Designing a Minibinder for a DUF4387 Domain-Containing Protein

The target is a DUF4387 domain-containing protein from Eubacteriales, and the sequence used here may be a single domain of it.

Target sequence: MKKLIDYTKILRSKNAGPLFITFDLIFNNSNDMEYVSENLKKEMIAKAYGVAENKIDIICYRVVNSIKITFPRKNISGCLADNDIYGCQQHMPLANIEI

Starting binder, 83 residues: QSYQEAVEEALEYILNFLEENGLKFEELSRDDKASMIREFKKRGISLDQQIDAFDLVGMAEYGGFDADEMEEELEEIYEELYN

In silico complex, binder last:
Amino acid sequence: MKKLIDYTKILRSKNAGPLFITFDLIFNNSNDMEYVSENLKKEMIAKAYGVAENKIDIICYRVVNSIKITFPRKNISGCLADNDIYGCQQHMPLANIEI
Amino acid sequence: QSYQEAVEEALEYILNFLEENGLKFEELSRDDKASMIREFKKRGISLDQQIDAFDLVGMAEYGGFDADEMEEELEEIYEELYN
């Protein structure tokens, strides 16, 4: 098993409005994208982030070998504790999931 | 039309435009983007869906892609066209 980030060309997070965070997983080829799409389960993401499975959206955009993951931001009320204004460090729990 | 289907339609349109015109993504002019925004709005594809499509093509095709700059430009063009 390998870390999710090791399958990706680009793994980045960004805010999706004030209430959500989205992650873009860009792959070098369709084989890696398909493997991740088959083996990365919502329950793994739910466990890593402490969010309910039914709040997690995973969309595959095969024409560009990409996966987009979206779910609610955990630190909505934590603007005093939120020192990652661009969301770039929020991808680390996702990046470290082994599949 | 679902959200995903709208984004996929915009993705295919952008990729076909690049291929038909022999362009790399970074070579799209502001006028090219305005032309696409008009077409996407005609098709009922929202600005958010258009932004997602441009970002995905940009990240897939161009190593120096800046999503914040792209989103600001698309929003500016949209405002000029419709506000």

The site lies mostly on the target's strands, which contribute K9, I10, R12, K14, D24, I26, I59, Y61, S66 and K68, with V63 and V64 in a loop. The binder is helical. Every structure and binding outcome here comes from computation, not from measurement.

Each mutant is made from the running best, initially the starting binder, and compared with it. Mutated positions always belong to the binder.

Mutant 1. The mutations are Q to F at position 4 and A to Y at position 60. Q4, in helix 1, rests on target I59 and Y61 and hydrogen bonds to the target's C60 backbone. A60, in helix 3, bonds through its backbone to target K9. Compared with the running best, the pair produces looser predicted binding. F4 keeps the packing but cannot make the hydrogen bond, while Y60 keeps its bond and reaches target V64. Either the lost bond or the added bulk could be responsible.

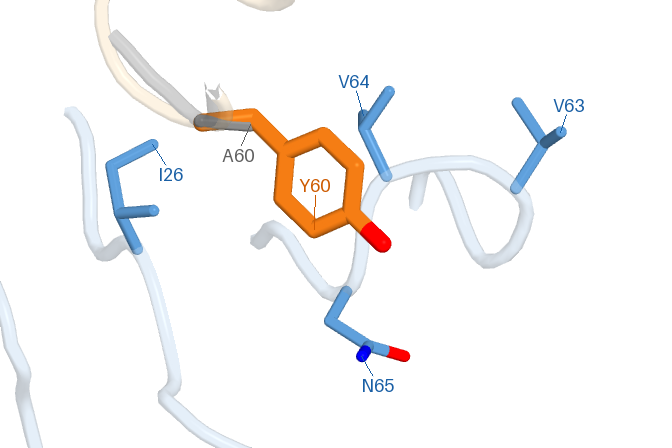
A to Y at position 60 near target I26, V63, V64 and N65, with the old side chain gray, the new one orange and target residues blue. These views use one predicted model apiece and draw its polar contacts as dashes; the discussion ignores those that don't recur across predictions.

Mutant 2. This changes L to N at position 56, where the helix 3 leucine lies against target Y61, and A to L at position 60, the backbone partner of target K9. In this model, the mutations appear to leave the binder much worse at binding. N56 touches target Y61 and V64 and hydrogen bonds to S66, while L60 meets V64 but loses the K9 bond. Target V63 trades binder L11 and L15 for E8 and E12, suggesting that helix 1 shifts into a poorer hydrophobic fit.

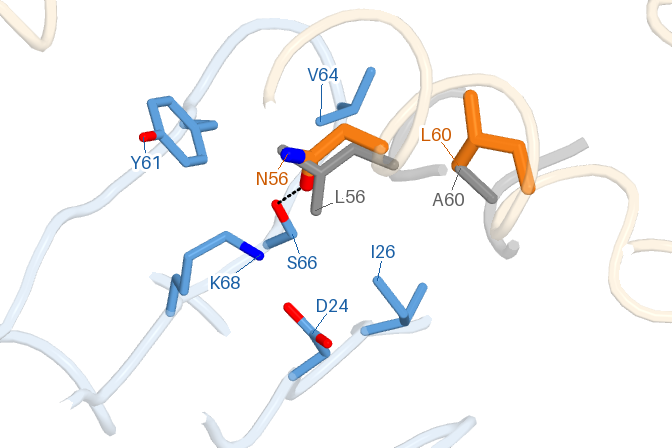
L to N at position 56 and A to L at position 60, with target D24, I26, Y61, V64, S66 and K68.

Mutant 3. D to Y at position 52 replaces a helix 3 salt bridge to target K68, alongside A to L at position 60, opposite target K9. The variant looks like a far worse binder in the prediction. Y52 hydrogen bonds to target D24 and packs against Y61 and K68, and L60 keeps the K9 bond and touches V64. However, binder D55 now sits near the like-charged target D24, and binder L15 leaves target V63. The larger side chains may disturb how the binder sits.

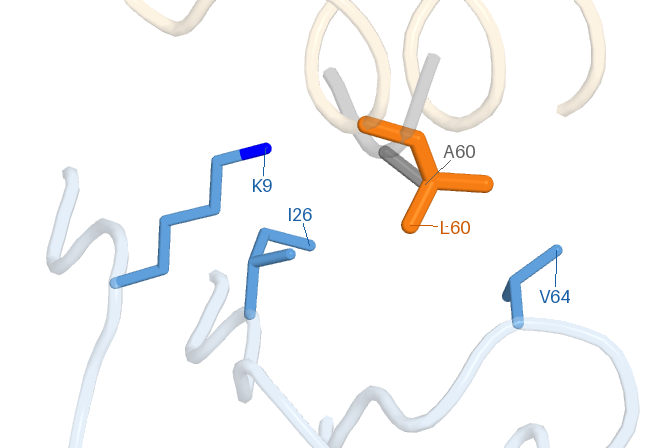
A to L at position 60, with target K9, I26 and V64.

Mutant 4. The mutations are D to E at position 55, which forms a salt bridge from helix 3 to target K14, and L to H at position 56, which leans on target Y61. The predicted effect on binding is neutral, and the running best stays. E55 bridges both target R12 and K14, while H56 keeps Y61 and hydrogen bonds to target D24 and S66. Binder E55 and D52 both lie near the acidic D24, so repulsion may offset the gains.

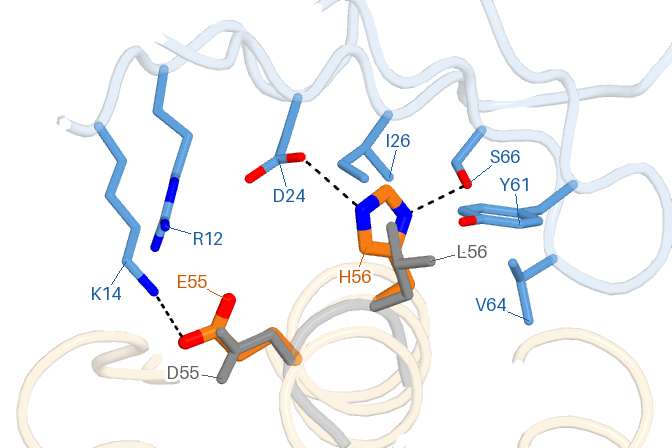
L to H at position 56 and D to E at position 55, with target R12, K14, D24, I26, Y61, V64 and S66.

Mutant 5. Here the changes are L to K at position 11 and A to R at position 67. L11, in helix 1, nestles against target Y61, V63 and V64, while A67, in helix 4, grazes target R12. The combination produces far looser predicted binding, with no reliable placement on the target. Plausibly, lysine puts a charge on a hydrophobic patch while arginine faces another positive charge.

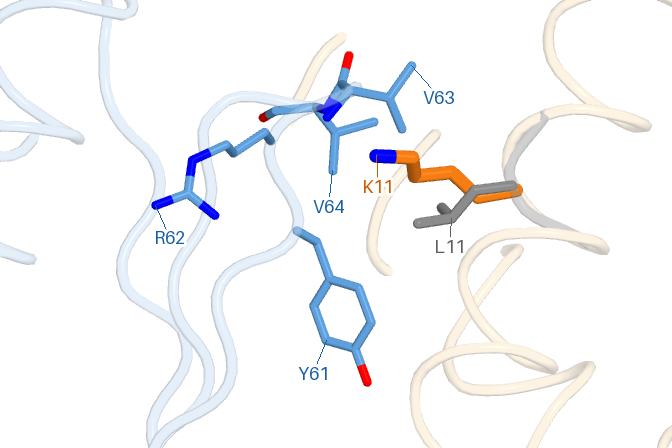
L to K at position 11, laid onto the earlier design's pose, with target Y61, R62, V63 and V64.

Mutant 6. L to F at position 11 and L to Y at position 56 replace two leucines that both touch target Y61, the first also covering V63 and V64. In this model, the binder appears much worse at binding, and its position becomes uncertain. Two aromatic rings may be more than the space around Y61 can hold.

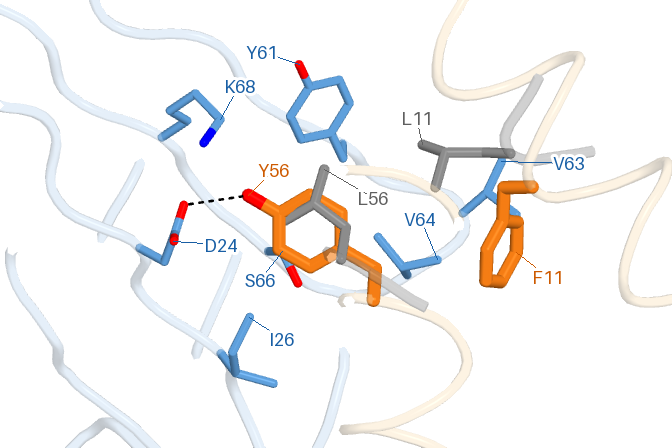
L to Y at position 56 and L to F at position 11, with target D24, I26, Y61, V63, V64, S66 and K68.

Mutant 7. This combines D to F at position 52, the salt-bridge partner of target K68, with M to Q at position 59, where the helix 3 methionine lies across target I10, R12, D24 and I26. The variant is predicted to be a far worse binder, without a dependable bound structure. Phenylalanine cannot pair with a charge, and glutamine's polar amide probably suits the two isoleucines less well than methionine does.

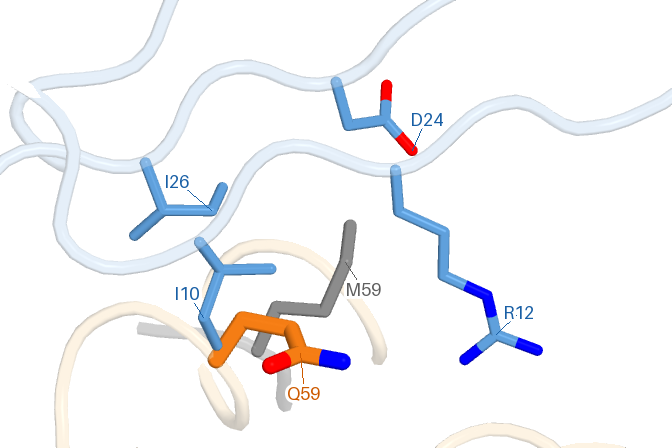
M to Q at position 59, with target I10, R12, D24 and I26.

Mutant 8. The mutations are Q to P at position 4, which contacts target I59, Y61 and the C60 backbone, and E to D at position 71, which forms a salt bridge from helix 4 to target K14. The computed effect on binding is positive, and this becomes the running best. P4 keeps the packing without the hydrogen bond, D71 keeps the bridge, and binder E8 eases off target Y61. The contacts do not explain the gain, though proline is often comfortable in a helix's first turn and may steady it.

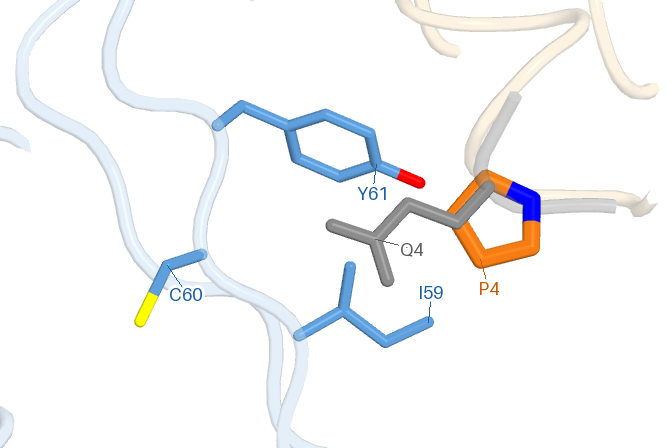
Q to P at position 4, with target I59, C60 and Y61.

Mutant 9. P to Q at position 4 reverses the change against target I59 and Y61, and Q to E at position 49 alters a helix 3 residue with no lasting target contact. Together they produce looser predicted binding. Q4 regains the C60 backbone bond but gives up target Y61, which binder E8 touches again. E49 stays clear of the target. This hints that proline's fit is worth more than the hydrogen bond, although the added charge could also matter.

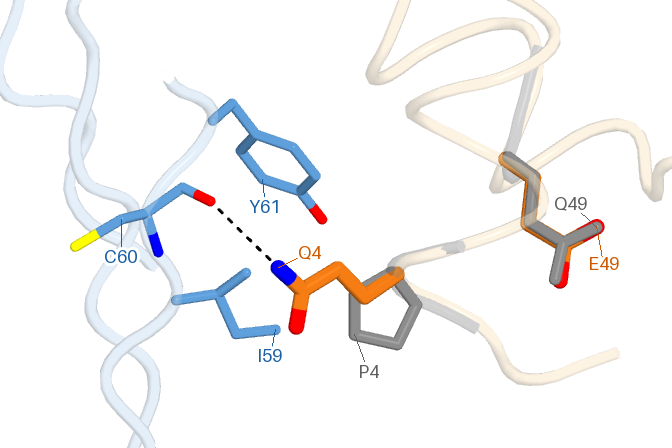
P to Q at position 4 and Q to E at position 49, with target I59, C60 and Y61.

Mutant 10. This changes L to E at position 11, on target Y61, V63 and V64, and A to I at position 60, whose backbone binds target K9. In this model, the binder appears far worse at binding and finds no convincing orientation. As with lysine, a charge at position 11 probably suits the nonpolar patch poorly, and isoleucine may crowd position 60.

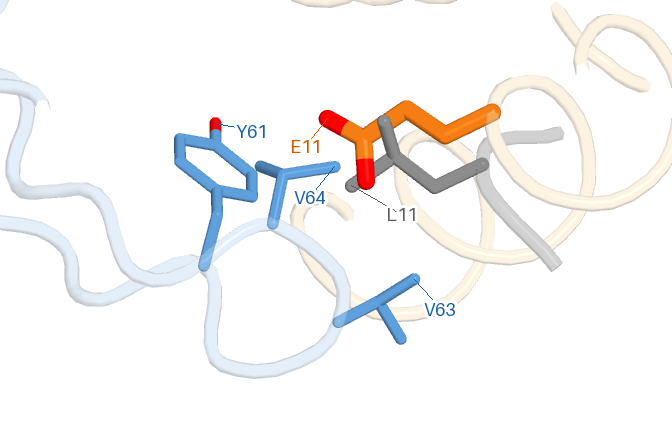
L to E at position 11, with target Y61, V63 and V64.

Mutant 11. L to S at position 56 alters a contact with target Y61, and F to K at position 65 alters a loop residue that makes no consistent target contact. The modelled variant looks like a much worse binder, and its binding mode is unclear. Serine is probably too small to cover Y61, and losing the phenylalanine may unsettle the binder's own fold.

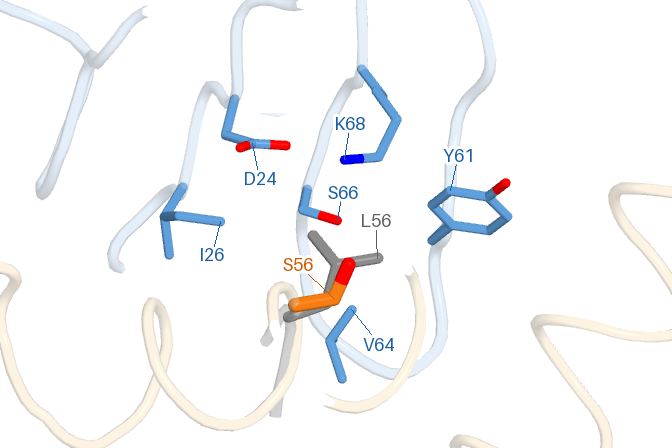
L to S at position 56, with target D24, I26, Y61, V64, S66 and K68.

Mutant 12. The mutations are D to G at position 52 and D to W at position 55, whose aspartates pair with target K68 and K14 respectively. The predicted effect on binding is strongly negative, and no trustworthy complex emerges. Neither replacement can form a salt bridge, which probably matters on this basic surface, and glycine may also weaken helix 3.

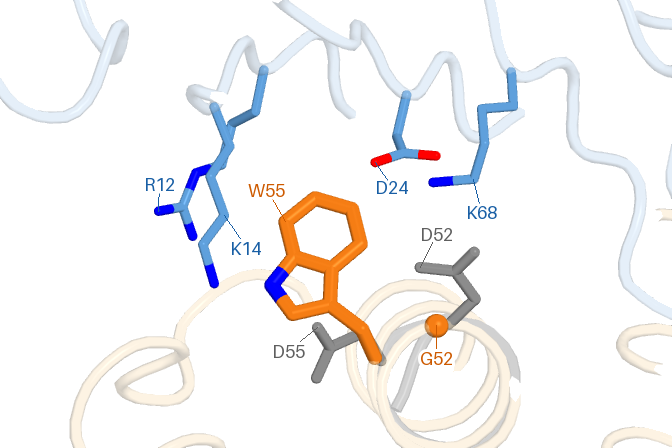
D to W at position 55 and D to G at position 52, with target R12, K14, D24 and K68.

Mutant 13. D to E at position 55, the partner of target K14, now comes with G to P at position 63, a loop residue with no steady hold on the target. The pair produces tighter predicted binding and becomes the running best. The longer E55 bridges target R12 as well as K14, despite nearing D24. P63 stays out of the interface but may stiffen its loop. E55 makes the same contacts in the neutral mutant 4, so it cannot take the credit alone.

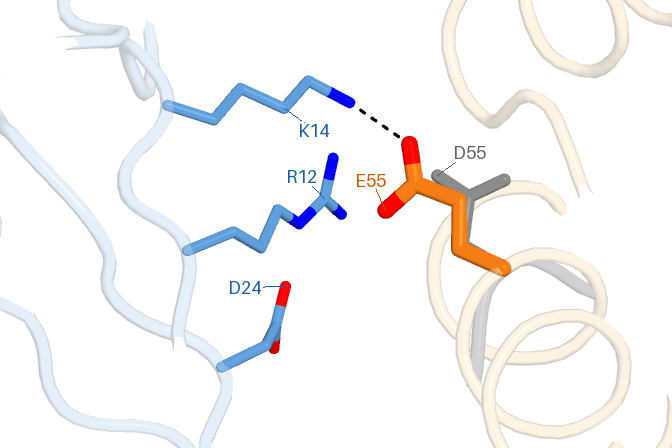
D to E at position 55, with target R12, K14 and D24.

Mutant 14. This changes L to I at position 11, against target Y61, V63 and V64, and K to H at position 41, in helix 2 and without regular target contact. In this model, the binder appears no better or worse at binding, and neither mutation is kept. I11 holds all three partners, and H41 adds none. Binder A60 gains target V64 as binder L15 loses target V63. Isoleucine, equal in size and similarly hydrophobic, seems an adequate substitute.

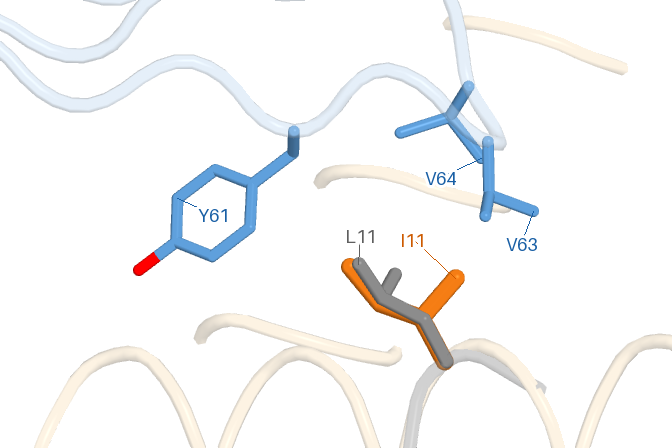
L to I at position 11, with target Y61, V63 and V64.

Mutant 15. L to I at position 11, on the same target patch, is paired with D to E at position 71, which bridges to target K14. The predicted variant looks like neither a better nor a worse binder, so the running best stands. The packing changes repeat those of mutant 14, E71 keeps the bridge, and binder D52 recovers a bridge to target K68 that the running best lacks. Either acid seems to serve at position 71, which points tentatively to proline as the useful part of mutant 8.

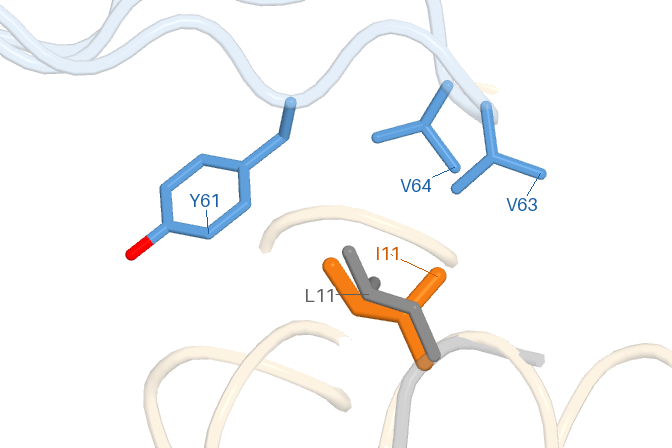
L to I at position 11 beside target Y61, V63 and V64.

Mutant 16. The mutations are P to L at position 4, which sits on target I59 and Y61, and E to L at position 8, also in helix 1, which only brushes Y61. The computed effect on binding is strongly negative. L4 keeps both partners, L8 skims target Y61 and V63, and binder A60 meets target V64. These contacts do not account for the drop, but the start of the helix may suffer from losing its proline and exposing leucines to solvent.

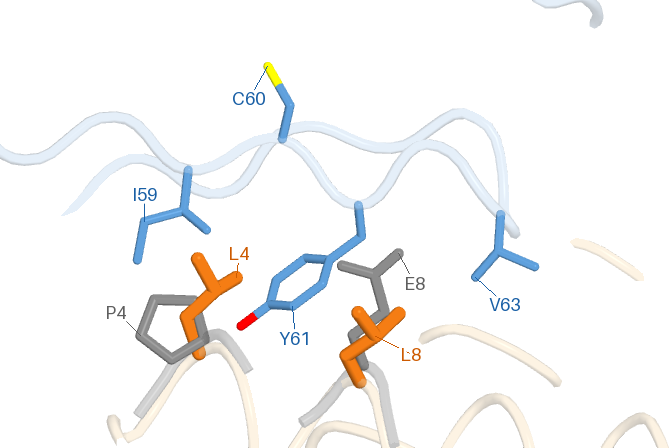
P to L at position 4 and E to L at position 8, with target I59, C60, Y61 and V63.

Mutant 17. E to P at position 12 changes a helix 1 residue in faint contact with target V63, and A to L at position 67 changes one in faint contact with target R12. Compared with the running best, they produce looser predicted binding. L67 packs against R12, but binder P12 and L15 both lose touch with V63. Unlike position 4, position 12 is mid-helix, where proline probably distorts the backbone.

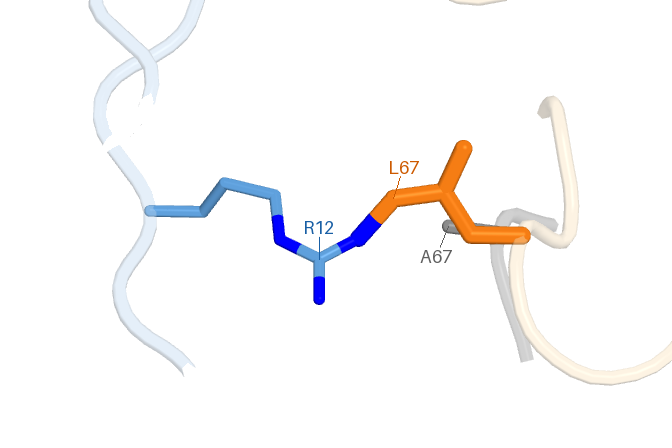
A to L at position 67, with target R12.

Mutant 18. This combines L to V at position 11, on target Y61, V63 and V64, with E to P at position 55, which bridges target R12 and K14. In this model, the binder appears much worse at binding. The shorter V11 keeps the valines but misses Y61, P55 loses both bridges, and binder E12 replaces L15 on target V63. Thinner packing, lost charge pairing and a proline inside helix 3 could all contribute.

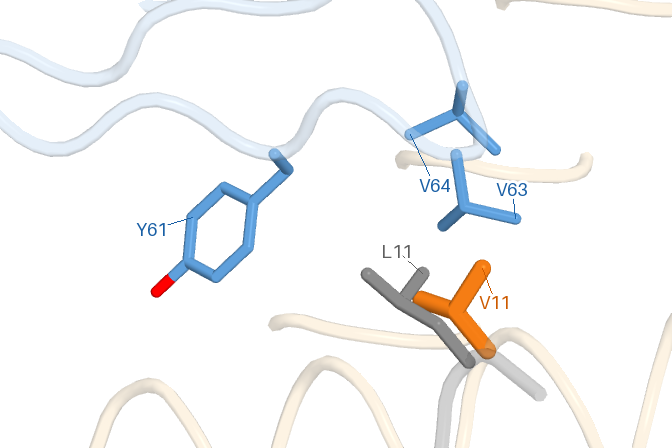
L to V at position 11, with target Y61, V63 and V64.

The overall best is mutant 13, which is predicted to bind better than the starting binder and has a confidently modelled interface. It carries Q to P at position 4, D to E at position 55, G to P at position 63 and E to D at position 71.

Final binder: QSYPEAVEEALEYILNFLEENGLKFEELSRDDKASMIREFKKRGISLDQQIDAFELVGMAEYPGFDADEMDEELEEIYEELYN

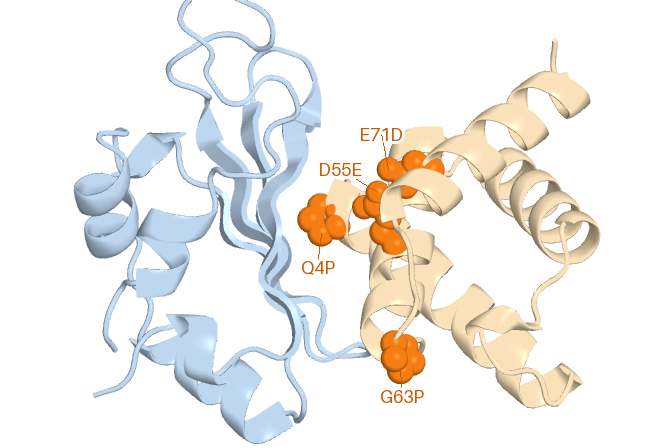
The whole final complex, with the target pale blue, the binder pale orange and side chains that differ from the start as orange spheres.

Because the mutations come in pairs, preferences at single positions remain inferences. The predictions favor a binder that covers target Y61, V63 and V64 with medium-sized hydrophobic side chains: binder V7, L15, leucine or isoleucine at position 11, and L56, where histidine is also tolerated alongside E55. They favor proline at position 4 against target I59 and Y61, methionine at position 59 across target I10, R12, D24 and I26, and a small alanine at position 60, its backbone bonded to target K9.

At the target's basic R12 and K14, the predictions favor acids in the binder: glutamate at position 55, together with the loop proline at 63, and either acid at 71. Aspartate at position 52 is worth keeping, although its bridge to target K68 comes and goes. They argue against charged, aromatic or smaller residues at position 11, against serine, asparagine or tyrosine at 56, against larger residues at 60, and against proline in the middle of an interface helix.